The starting design is an antibody Fv that sits against the strands of a PepSY domain-containing protein from Burkholderiaceae.

Target sequence: MKTMNVRLAAAVALIALPFAAHATGSCTTEPKTKWMQDKEVSSQLEKQGYQVKRVKTEGSCYEVYALDKKGNHHEMVVNPVDGKPVSEEVNE

Starting design: VH: EVQLVQSGAEVKKPGSSVKVSCKASGGILSTYIISWVRQAPGQGLEWMGGIIPVFDMINYAQKFQGRVTITADESTSTAYMELSSLRSEDTAVYYCARQALFKSKTGDSWGQGTLVTVSS VL: NFMLTQPHSVSESPGKTVTISCTRSSGSIRDKYLYWYQQRPGSAPTTVIYRHSNRPSGVPDRFSGSIDSSSNSASLTISGLKTEDEADYYCQSVEKRKLYLVFGGGTKLTVL

Predicted starting complex, target first:
Amino acid sequence: MKTMNVRLAAAVALIALPFAAHATGSCTTEPKTKWMQDKEVSSQLEKQGYQVKRVKTEGSCYEVYALDKKGNHHEMVVNPVDGKPVSEEVNE
Amino acid sequence: EVQLVQSGAEVKKPGSSVKVSCKASGGILSTYIISWVRQAPGQGLEWMGGIIPVFDMINYAQKFQGRVTITADESTSTAYMELSSLRSEDTAVYYCARQALFKSKTGDSWGQGTLVTVSS
Amino acid sequence: NFMLTQPHSVSESPGKTVTISCTRSSGSIRDKYLYWYQQRPGSAPTTVIYRHSNRPSGVPDRFSGSIDSSSNSASLTISGLKTEDEADYYCQSVEKRKLYLVFGGGTKLTVL
């Protein structure tokens, strides 16, 4: 009967993994050898219509500064493992 | 606390140029709006132009277009403003100011000001 | 381009409340962040309100900022006036995409 509680704990940990931590400066626990390179992240975002100006490392995250097609300023916090934004601020 | 430290006062002749520096101590310039603002004796604050280094973005107020050049050196955290073809009406205190562009950043600050006197 | 219009001067007695207005000539004041600066004689400006209504650390809570979309204006309100509040006050707005900043003409506050 105690095994159900252990499985619940494992399921909760499994659910947490798809959502990389959204805390400032913490996006992944994976080593840098598994991170996409700056150019790969930039290329992925540029296919979405962004003009990437800079990629900076901040903790286990990338901070990406880009312009959209209208010229609005974006700051994106990006998971370096998959290149996907975990948070974003737009300034017009 | 970020401090903006400007270069010292200057006395200039009409027709010459002046270049004022603004060094950020304890902070960065790259993700901020860095503005140059002047104040003639007894007058209000007048925006001259600005730079957002991370976006390679520079713009000038129309009044100064063609006479002002604003640059930044991110490696030294220093911004510069150069004003050419000086006239007596350019006598003013020149300020640099740093403003956060994004809500995630803080540390808005003003430099101490640089008096530029243009006298014939 | 747009202008920010402030009253030239205001005065009020110690302990009272004063409001300084800042009216934007075109475009919505709500859509662009608005700042307030205090400048004492002989000193550099300092920020007292950023992004409409926020106070930097060290600014007393008797300073407050607000926006009124119907009049397209911002207000700086200073309650419990002190003689040390006597200064010039500037509002400022920014067009971030074009990188263009506008200051109001300034308001001289006298505390009598």
């Amino acid at each position: 009967m105690k095994t159900m509680n252990v499985r619940l704990a494992a399921a909760v940990a499994l659910i947490a993994l798809p959502f990389a931590a959204h805390a400032t400066g913490s996006c992944t626990t994976e080593p840098k050898t598994k991170w996409m390179q700056d150019k790969e992240v930039s290329s992925q975002l540029e296919k979405q219509g962004y003009q990437v100006k800079r990629v900076k490392t901040e903790g286990s995250c990338y901070e990406v500064y880009a312009l959209d097609k209208k010229g609005n300023h974006h700051e994106m916090v990006v998971n370096p493992v998959d290149g996907k934004p975990v948070s974003e601020e737009v300034n017009e | 606390e970020v401090q903006l430290v400007q270069s010292g006062a200057e006395v200039k002749k009409p027709g010459s140029s002046v270049k004022v520096s603004c060094k950020a101590s304890g902070g960065i310039l790259s993700t901020y709006i860095i503005s140059w603002v002047r104040q003639a004796p007894g007058q209000g604050l007048e925006w001259m132009g600005g730079i957002i280094p991370v976006f390679d973005m520079i713009n000038y107020a129309q009044k100064f277009q063609g006479r002002v050049t604003i640059t930044a050196d991110e490696s030294t955290s220093t911004a510069y403003m150069e004003l050419s073809s000086l006239r007596s009406e350019d006598t003013a205190v020149y300020y640099c100011a740093r403003q956060a562009l994004f809500k995630s950043k803080t540390g808005d600050s003003w430099g101490q000001g640089t008096l530029v006197t243009v006298s014939s | 381009n747009f202008m920010l219009t402030q009253p030239h001067s205001v005065s009020e007695s110690p302990g009272k409340t004063v409001t300084i207005s800042c009216t934007r000539s075109s475009g919505s004041i709500r859509d662009k962040y608005l700042y307030w600066y205090q400048q004492r004689p002989g000193s550099a400006p300092t920020t007292v309100i950023y992004r409409h209504s926020n106070r930097p650390s060290g600014v007393p809570d008797r300073f407050s900022g607000s926006i009124d979309s119907s009049s397209n204006s911002a207000s700086l309100t200073i309650s419990g006036l002190k003689t040390e509040d006597e200064a010039d006050y500037y509002c400022q707005s920014v067009e971030k995409r074009k990188l263009y900043l506008v200051f109001g003409g300034g308001t001289k506050l006298t505390v009598l």

All structures and outcomes here are computed predictions, untested by experiment. Antibody residues are marked HC (heavy chain) or LC (light chain), and unmarked residues belong to the target. Numbering runs sequentially along each chain rather than following an antibody scheme.

HC Thr31 in CDR-H1 rests on Tyr65, while HC Val54, HC Phe55 and HC Met57 in CDR-H2 cover the surface around Tyr65 and His73. CDR-H3 lies across His73 to Glu75 and reaches Glu89 and Asn91, and CDR-L3 meets Lys70, Gly71, Asn91 and Glu92. Salt bridges join HC Lys105 to Glu63 and Glu75, and the framework residue HC Glu74 to Arg54.

## HC 55 and LC 96

What does HC Phe55→Tyr + LC Lys96→Ile do? The pair is predicted to improve binding and becomes the running best. HC Tyr55 keeps the ring's contacts with Lys53, Tyr65, Ala66, Leu67 and His73, and its hydroxyl adds a hydrogen bond to the His74 backbone. LC Ile96 gives up lysine's hydrogen bond to Asn91 but lies against both Asn91 and His73. This mutant alone cannot divide the credit.

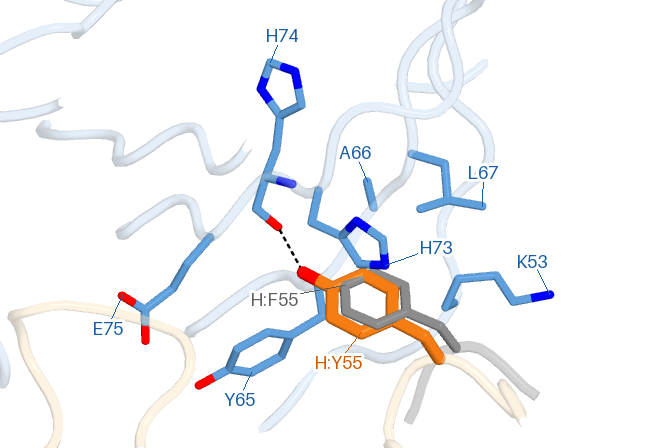
HC Phe55→Tyr is shown with the old side chain gray, the new one orange, and target residues including Tyr65, His73 and His74 blue. In every panel, a dashed line is a polar contact in that particular model; the text follows the consensus of the predictions, so the two can differ.

## Phenylalanine at HC 55

What if HC Tyr55→Phe is made while LC Ile96 stays? Predicted binding is weaker, so tyrosine is kept. The ring retains its neighbors, but the bond to His74 disappears, and HC Leu101 and LC Ile96 no longer nestle against Asn91. Since only a hydroxyl differs, its hydrogen bond probably helps seat the antibody.

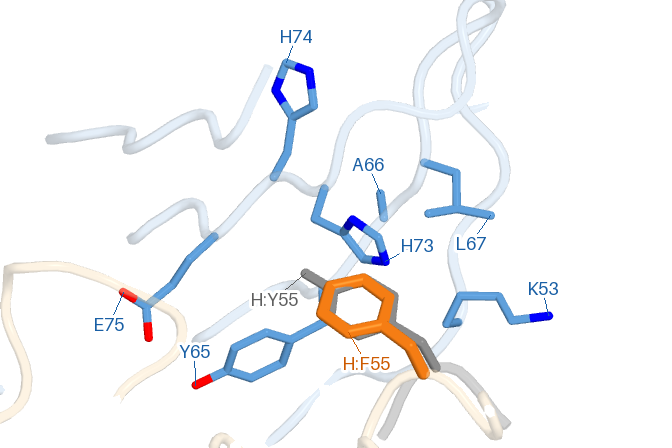
HC Tyr55→Phe appears among target Tyr65, Leu67, His73 and His74.

## HC 101 and HC 102

How does CDR-H3 respond to HC Leu101→Val + HC Phe102→Pro? Together they are predicted to impair binding. Leucine touches His73 and makes a backbone hydrogen bond to Asn91, whereas valine only grazes Asn91. Phenylalanine spans Tyr65, His73 to Glu75, Glu89 and Asn91, of which proline keeps just Asn91. HC Lys105 also loses its salt bridge to Glu75. Reduced bulk and proline's constrained backbone may both contribute.

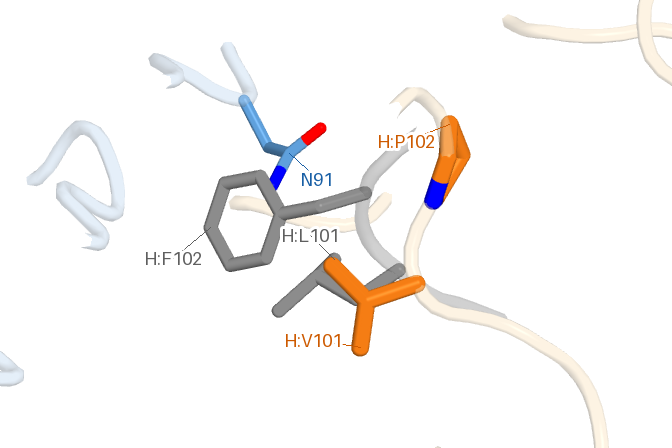
HC Leu101→Val + HC Phe102→Pro is drawn beside target Asn91, with the old binder laid onto the new pose.

## Glutamine at HC 55

What follows from HC Tyr55→Gln? Predicted binding is far weaker. The mutant cannot be placed reliably on the target, so its contacts are unknown. Glutamine can form hydrogen bonds, but it presumably cannot replace the broad aromatic surface lying among Tyr65, Leu67 and His73.

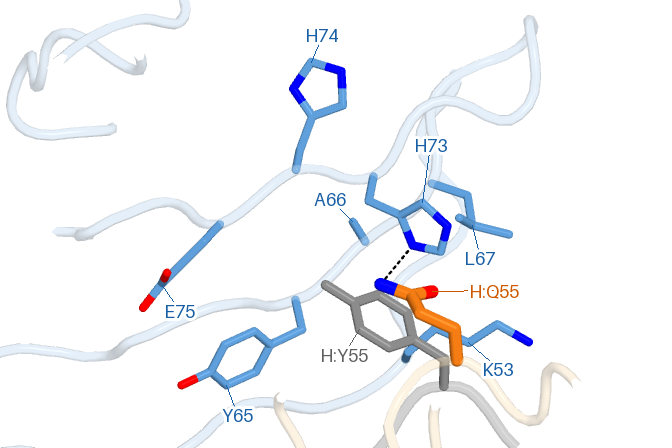
HC Tyr55→Gln is shown with target Lys53, Tyr65, Leu67 and His73.

## Phenylalanine at HC 101

How does HC Leu101→Phe compare with the running best? Predicted binding is about the same, and leucine stays. The ring preserves the packing against His73 and Asn91 and the backbone bond to Asn91. LC Tyr33 gains a hydrogen bond to Asn91 without evident benefit.

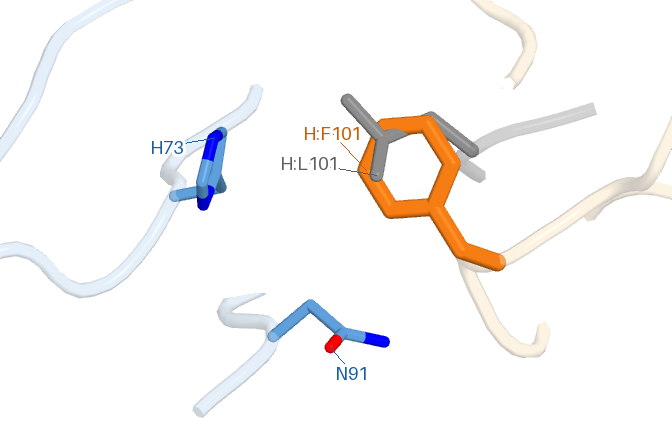
HC Leu101→Phe is seen beside target His73 and Asn91.

## Tryptophan at HC 101

What about HC Leu101→Trp? This change is predicted to impair binding. Tryptophan still touches His73 and Asn91, but the backbone bond to Asn91 goes, HC Phe102 leaves His73, and LC Ile96 leaves Asn91. New links from LC Tyr33 to Asn91 and LC Arg51 to Glu89 do not compensate. The double ring seems to crowd a site that accepts leucine or phenylalanine.

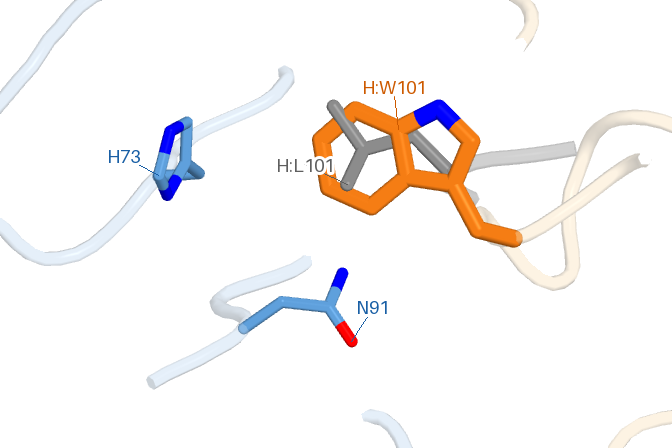
HC Leu101→Trp is drawn with target His73 and Asn91.

## Tyrosine at HC 103

What is the effect of HC Lys103→Tyr in CDR-H3? The mutant has weaker predicted binding. The backbone hydrogen bond to Glu89 survives, but packing against that residue is lost, along with contacts elsewhere, including the backbone bond from HC Pro53 to Arg54. A flexible, positive side chain probably suits this acidic neighbor better than a rigid ring.

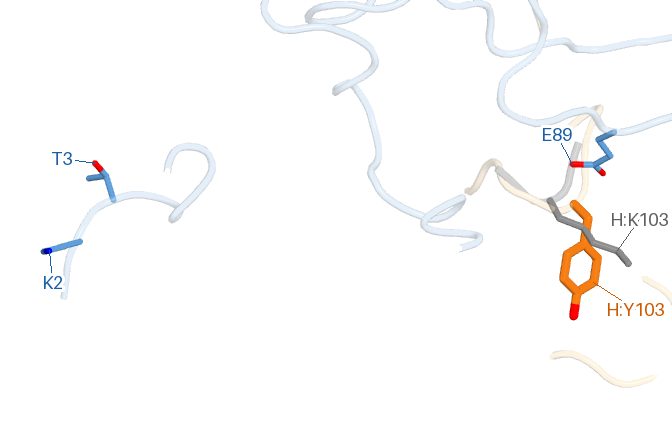
HC Lys103→Tyr appears with target Lys2, Thr3 and Glu89.

## Lysine at LC 97

What happens with LC Arg97→Lys in CDR-L3? Predicted binding is stronger, and the change is carried forward. Arginine at this stage touches Gly71 and hydrogen-bonds to Asn72. Lysine does both and also bonds to the backbone of Lys70, in a target loop. With charge unchanged, the gain plausibly reflects a better fit for lysine's compact tip.

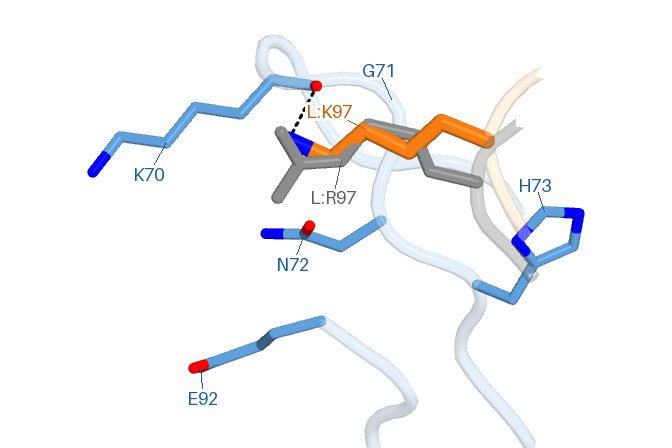
LC Arg97→Lys is shown near target Lys70, Gly71 and Asn72.

## Lysine at HC 31

How does HC Thr31→Lys in CDR-H1 fare? It is predicted to improve binding and joins the running best. Lysine rests on Tyr65 as threonine does, and also reaches Glu75 to form a salt bridge. Elsewhere, HC Ser30 gains a hydrogen bond to Lys56 and HC Lys105 a salt bridge to Glu89. A hydrocarbon stem with a charged end appears well matched to an aromatic ring beside an acid.

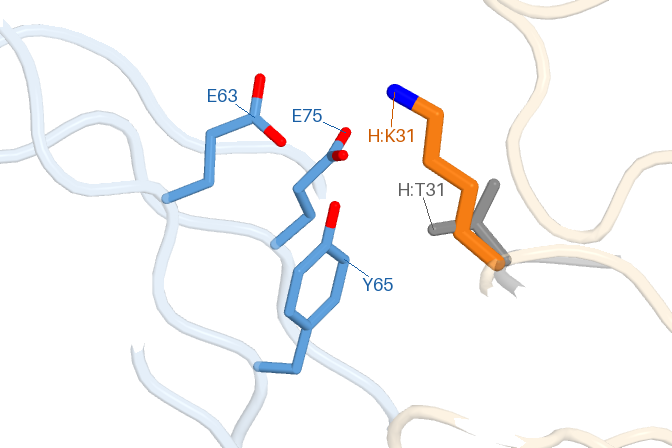
HC Thr31→Lys is drawn with target Glu63, Tyr65 and Glu75.

## Valine at HC 102

What does HC Phe102→Val do? Predicted binding weakens. In the running best, the ring touches His73 to Glu75 and Glu89 to Asn91, while valine reaches only Glu89. HC Lys103 and HC Ser104 also lose their backbone bonds to Glu89, suggesting that the ring helps position the rest of CDR-H3.

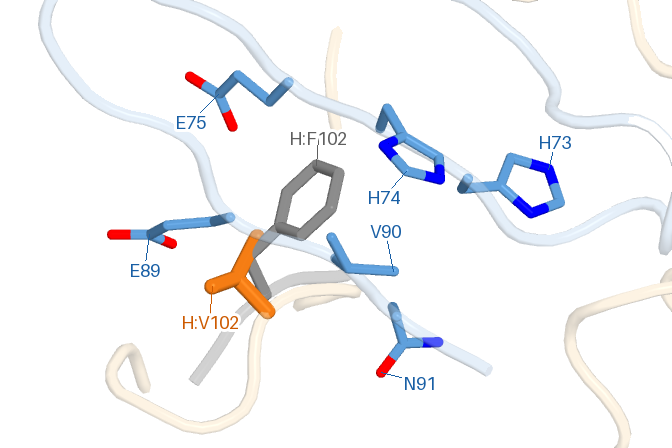
HC Phe102→Val is shown against target His73 to Glu75 and Glu89 to Asn91.

## HC 53 and HC 102

Where does HC Pro53→Ser + HC Phe102→Leu lead? The combination is predicted to impair binding. In CDR-H2, serine preserves proline's backbone bond to Arg54. Leucine keeps only Glu89 and Asn91 of the ring's partners, and CDR-H3 loses its backbone bonds to both. The resemblance to HC Phe102→Val points to the missing ring, though serine may contribute.

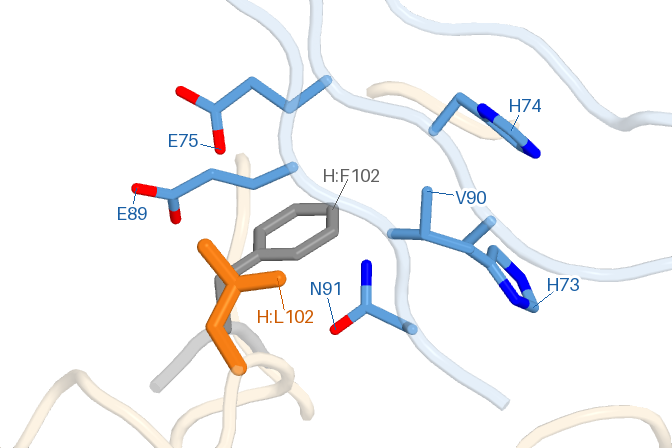
HC Phe102→Leu appears with target His73 to Glu75 and Glu89 to Asn91.

## Arginine at HC 104

Does HC Ser104→Arg in CDR-H3 make a difference? Predicted binding is essentially unchanged, so serine remains. Arginine keeps the backbone bond to Glu89 and trades serine's side-chain hydrogen bond for packing against the same residue. Despite the opposite charges, no salt bridge appears.

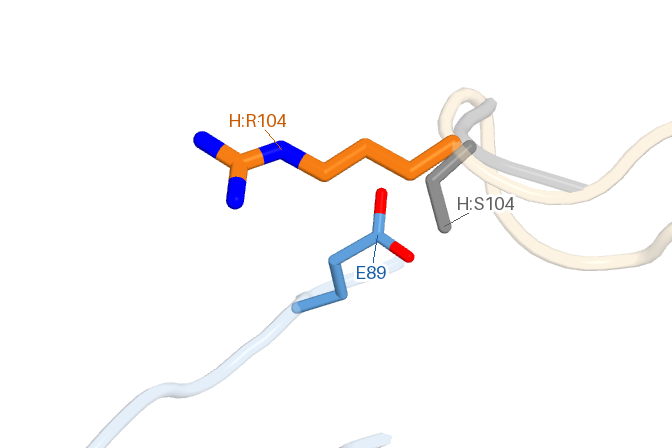
HC Ser104→Arg is seen beside target Glu89.

## Isoleucine at HC 31

What comes of HC Lys31→Ile? Predicted binding is weaker. Isoleucine maintains contact with Tyr65 but cannot form the salt bridge to Glu75. The antibody shifts on the target, and HC Lys105 loses its bridge to Glu89. Hydrophobic contact apparently supplies only part of what lysine offers.

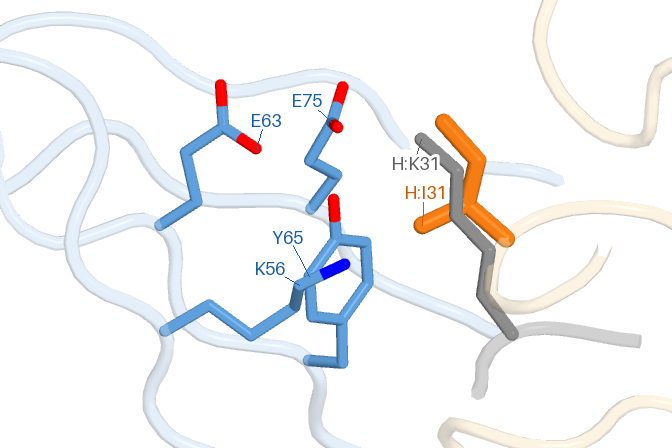
HC Lys31→Ile is drawn with target Lys56, Glu63, Tyr65 and Glu75.

## HC 57 and HC 104

How does HC Met57→Gly + HC Ser104→Thr turn out? Predicted binding stays about level, and neither change is kept. Glycine gives up methionine's contact with His73, while threonine retains the side-chain bond to Glu89 but not the backbone one. Other contacts lapse too, including the backbone bond from HC Lys103 to Glu89. The contacts do not explain why these losses cost so little.

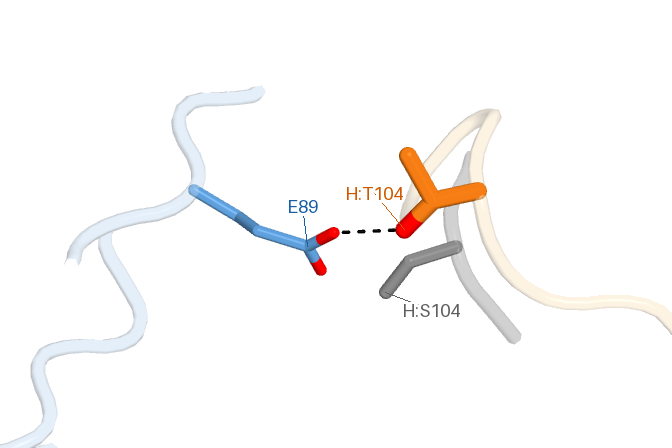
HC Ser104→Thr is shown next to target Glu89.

## Serine at LC 33

What does LC Tyr33→Ser do in CDR-L1? It leaves predicted binding much as it is, and the running best stands. Tyrosine only brushes Asn91 and serine has no persistent target contact, so there is probably little to lose.

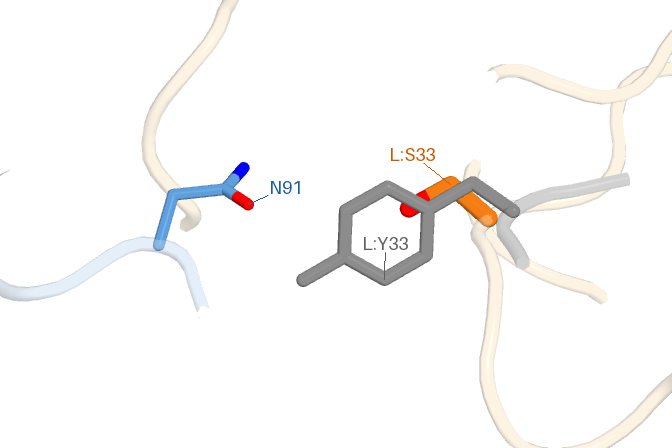
LC Tyr33→Ser appears with target Asn91.

## Proline at LC 96

How does CDR-L3 take LC Ile96→Pro? Predicted binding is comparable, and isoleucine stays. Proline keeps the contact with Asn91 but loses His73, while LC Tyr33 gains a hydrogen bond to Asn91. These effects may cancel, or the His73 contact may matter little from this position.

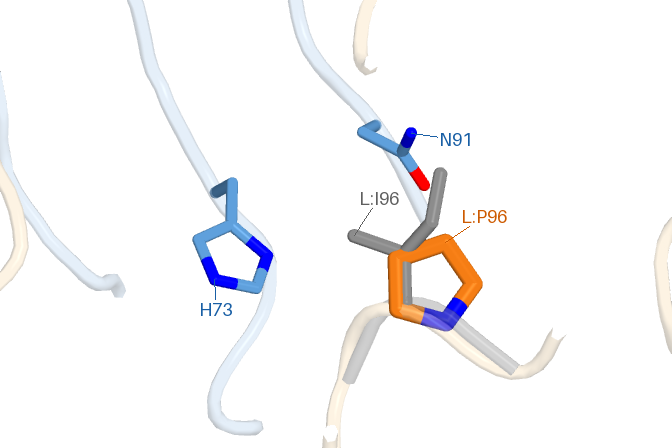
LC Ile96→Pro is drawn beside target His73 and Asn91.

## Proline at HC 31

What is the result of HC Lys31→Pro? The change is predicted to impair binding. Proline still touches Tyr65, but the Glu75 salt bridge goes, as do the links from HC Ser30 to Lys56 and HC Lys105 to Glu89. Added contact between HC Val54 and Arg54 does not make up for them. As with threonine and isoleucine, the likely shortfall is reach and charge.

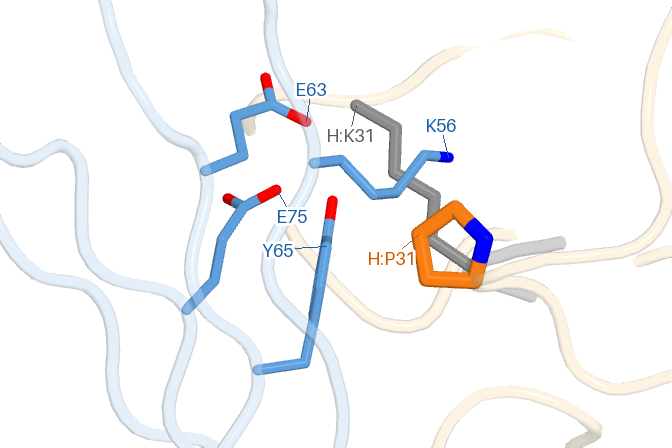
HC Lys31→Pro is shown with target Lys56, Glu63, Tyr65 and Glu75.

## Glutamine at LC 33

How does LC Tyr33→Gln compare? Predicted binding holds about steady, and tyrosine is retained. Both side chains merely skim Asn91, consistent with a position at the margin of the interface.

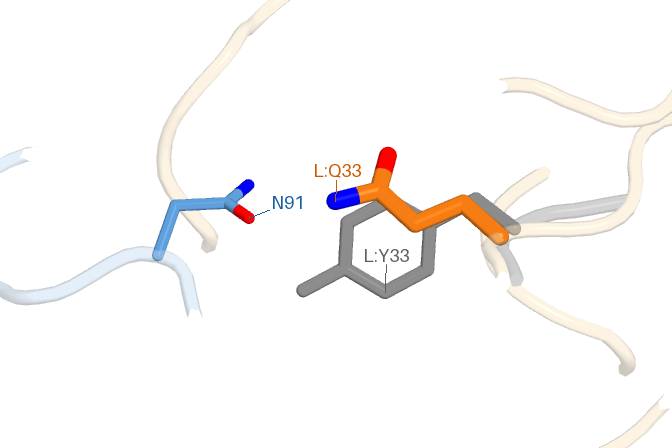
LC Tyr33→Gln is seen near target Asn91.

## The overall best design

The best design carries HC Thr31→Lys + HC Phe55→Tyr + LC Lys96→Ile + LC Arg97→Lys. Its predicted binding is far stronger than that of the starting design, and its interface is modelled with confidence.

Final design: VH: EVQLVQSGAEVKKPGSSVKVSCKASGGILSKYIISWVRQAPGQGLEWMGGIIPVYDMINYAQKFQGRVTITADESTSTAYMELSSLRSEDTAVYYCARQALFKSKTGDSWGQGTLVTVSS VL: NFMLTQPHSVSESPGKTVTISCTRSSGSIRDKYLYWYQQRPGSAPTTVIYRHSNRPSGVPDRFSGSIDSSSNSASLTISGLKTEDEADYYCQSVEIKKLYLVFGGGTKLTVL

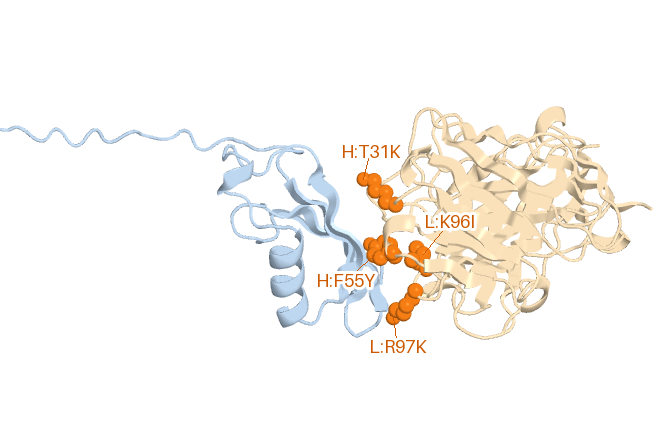
The whole final complex shows the target in pale blue, the binder in pale orange, and side chains that differ from the start as orange spheres.

## What this target wants

The predictions favor aromatic anchors at HC 55 and HC 102. Tyrosine suits HC 55, where it covers the patch around Tyr65, Leu67 and His73 and bonds to the His74 backbone. Phenylalanine suits HC 102, where it spans His73 to Glu75 and Glu89 to Asn91. Beside it, HC 101 accepts leucine or phenylalanine, both of which preserve the backbone bond to Asn91.

Around these anchors, the predictions favor lysine at particular sites: HC 31 for Tyr65 and Glu75, HC 103 alongside Glu89, and LC 97 for Lys70 to Asn72. Positive charge is not helpful everywhere, as arginine at HC 104 brings no predicted gain. HC Lys105 pairs with Glu75 and Glu89, and HC Asp56 and HC Glu74 with Arg54, although no mutant tests those positions directly. LC 33, LC 96, HC 104 and, within a paired change, HC 57 tolerate the alternatives tried.

The predictions argue against removing the hydroxyl or especially the ring at HC 55, shrinking HC 102, placing tryptophan at HC 101 or tyrosine at HC 103, and leaving HC 31 with a short, uncharged side chain.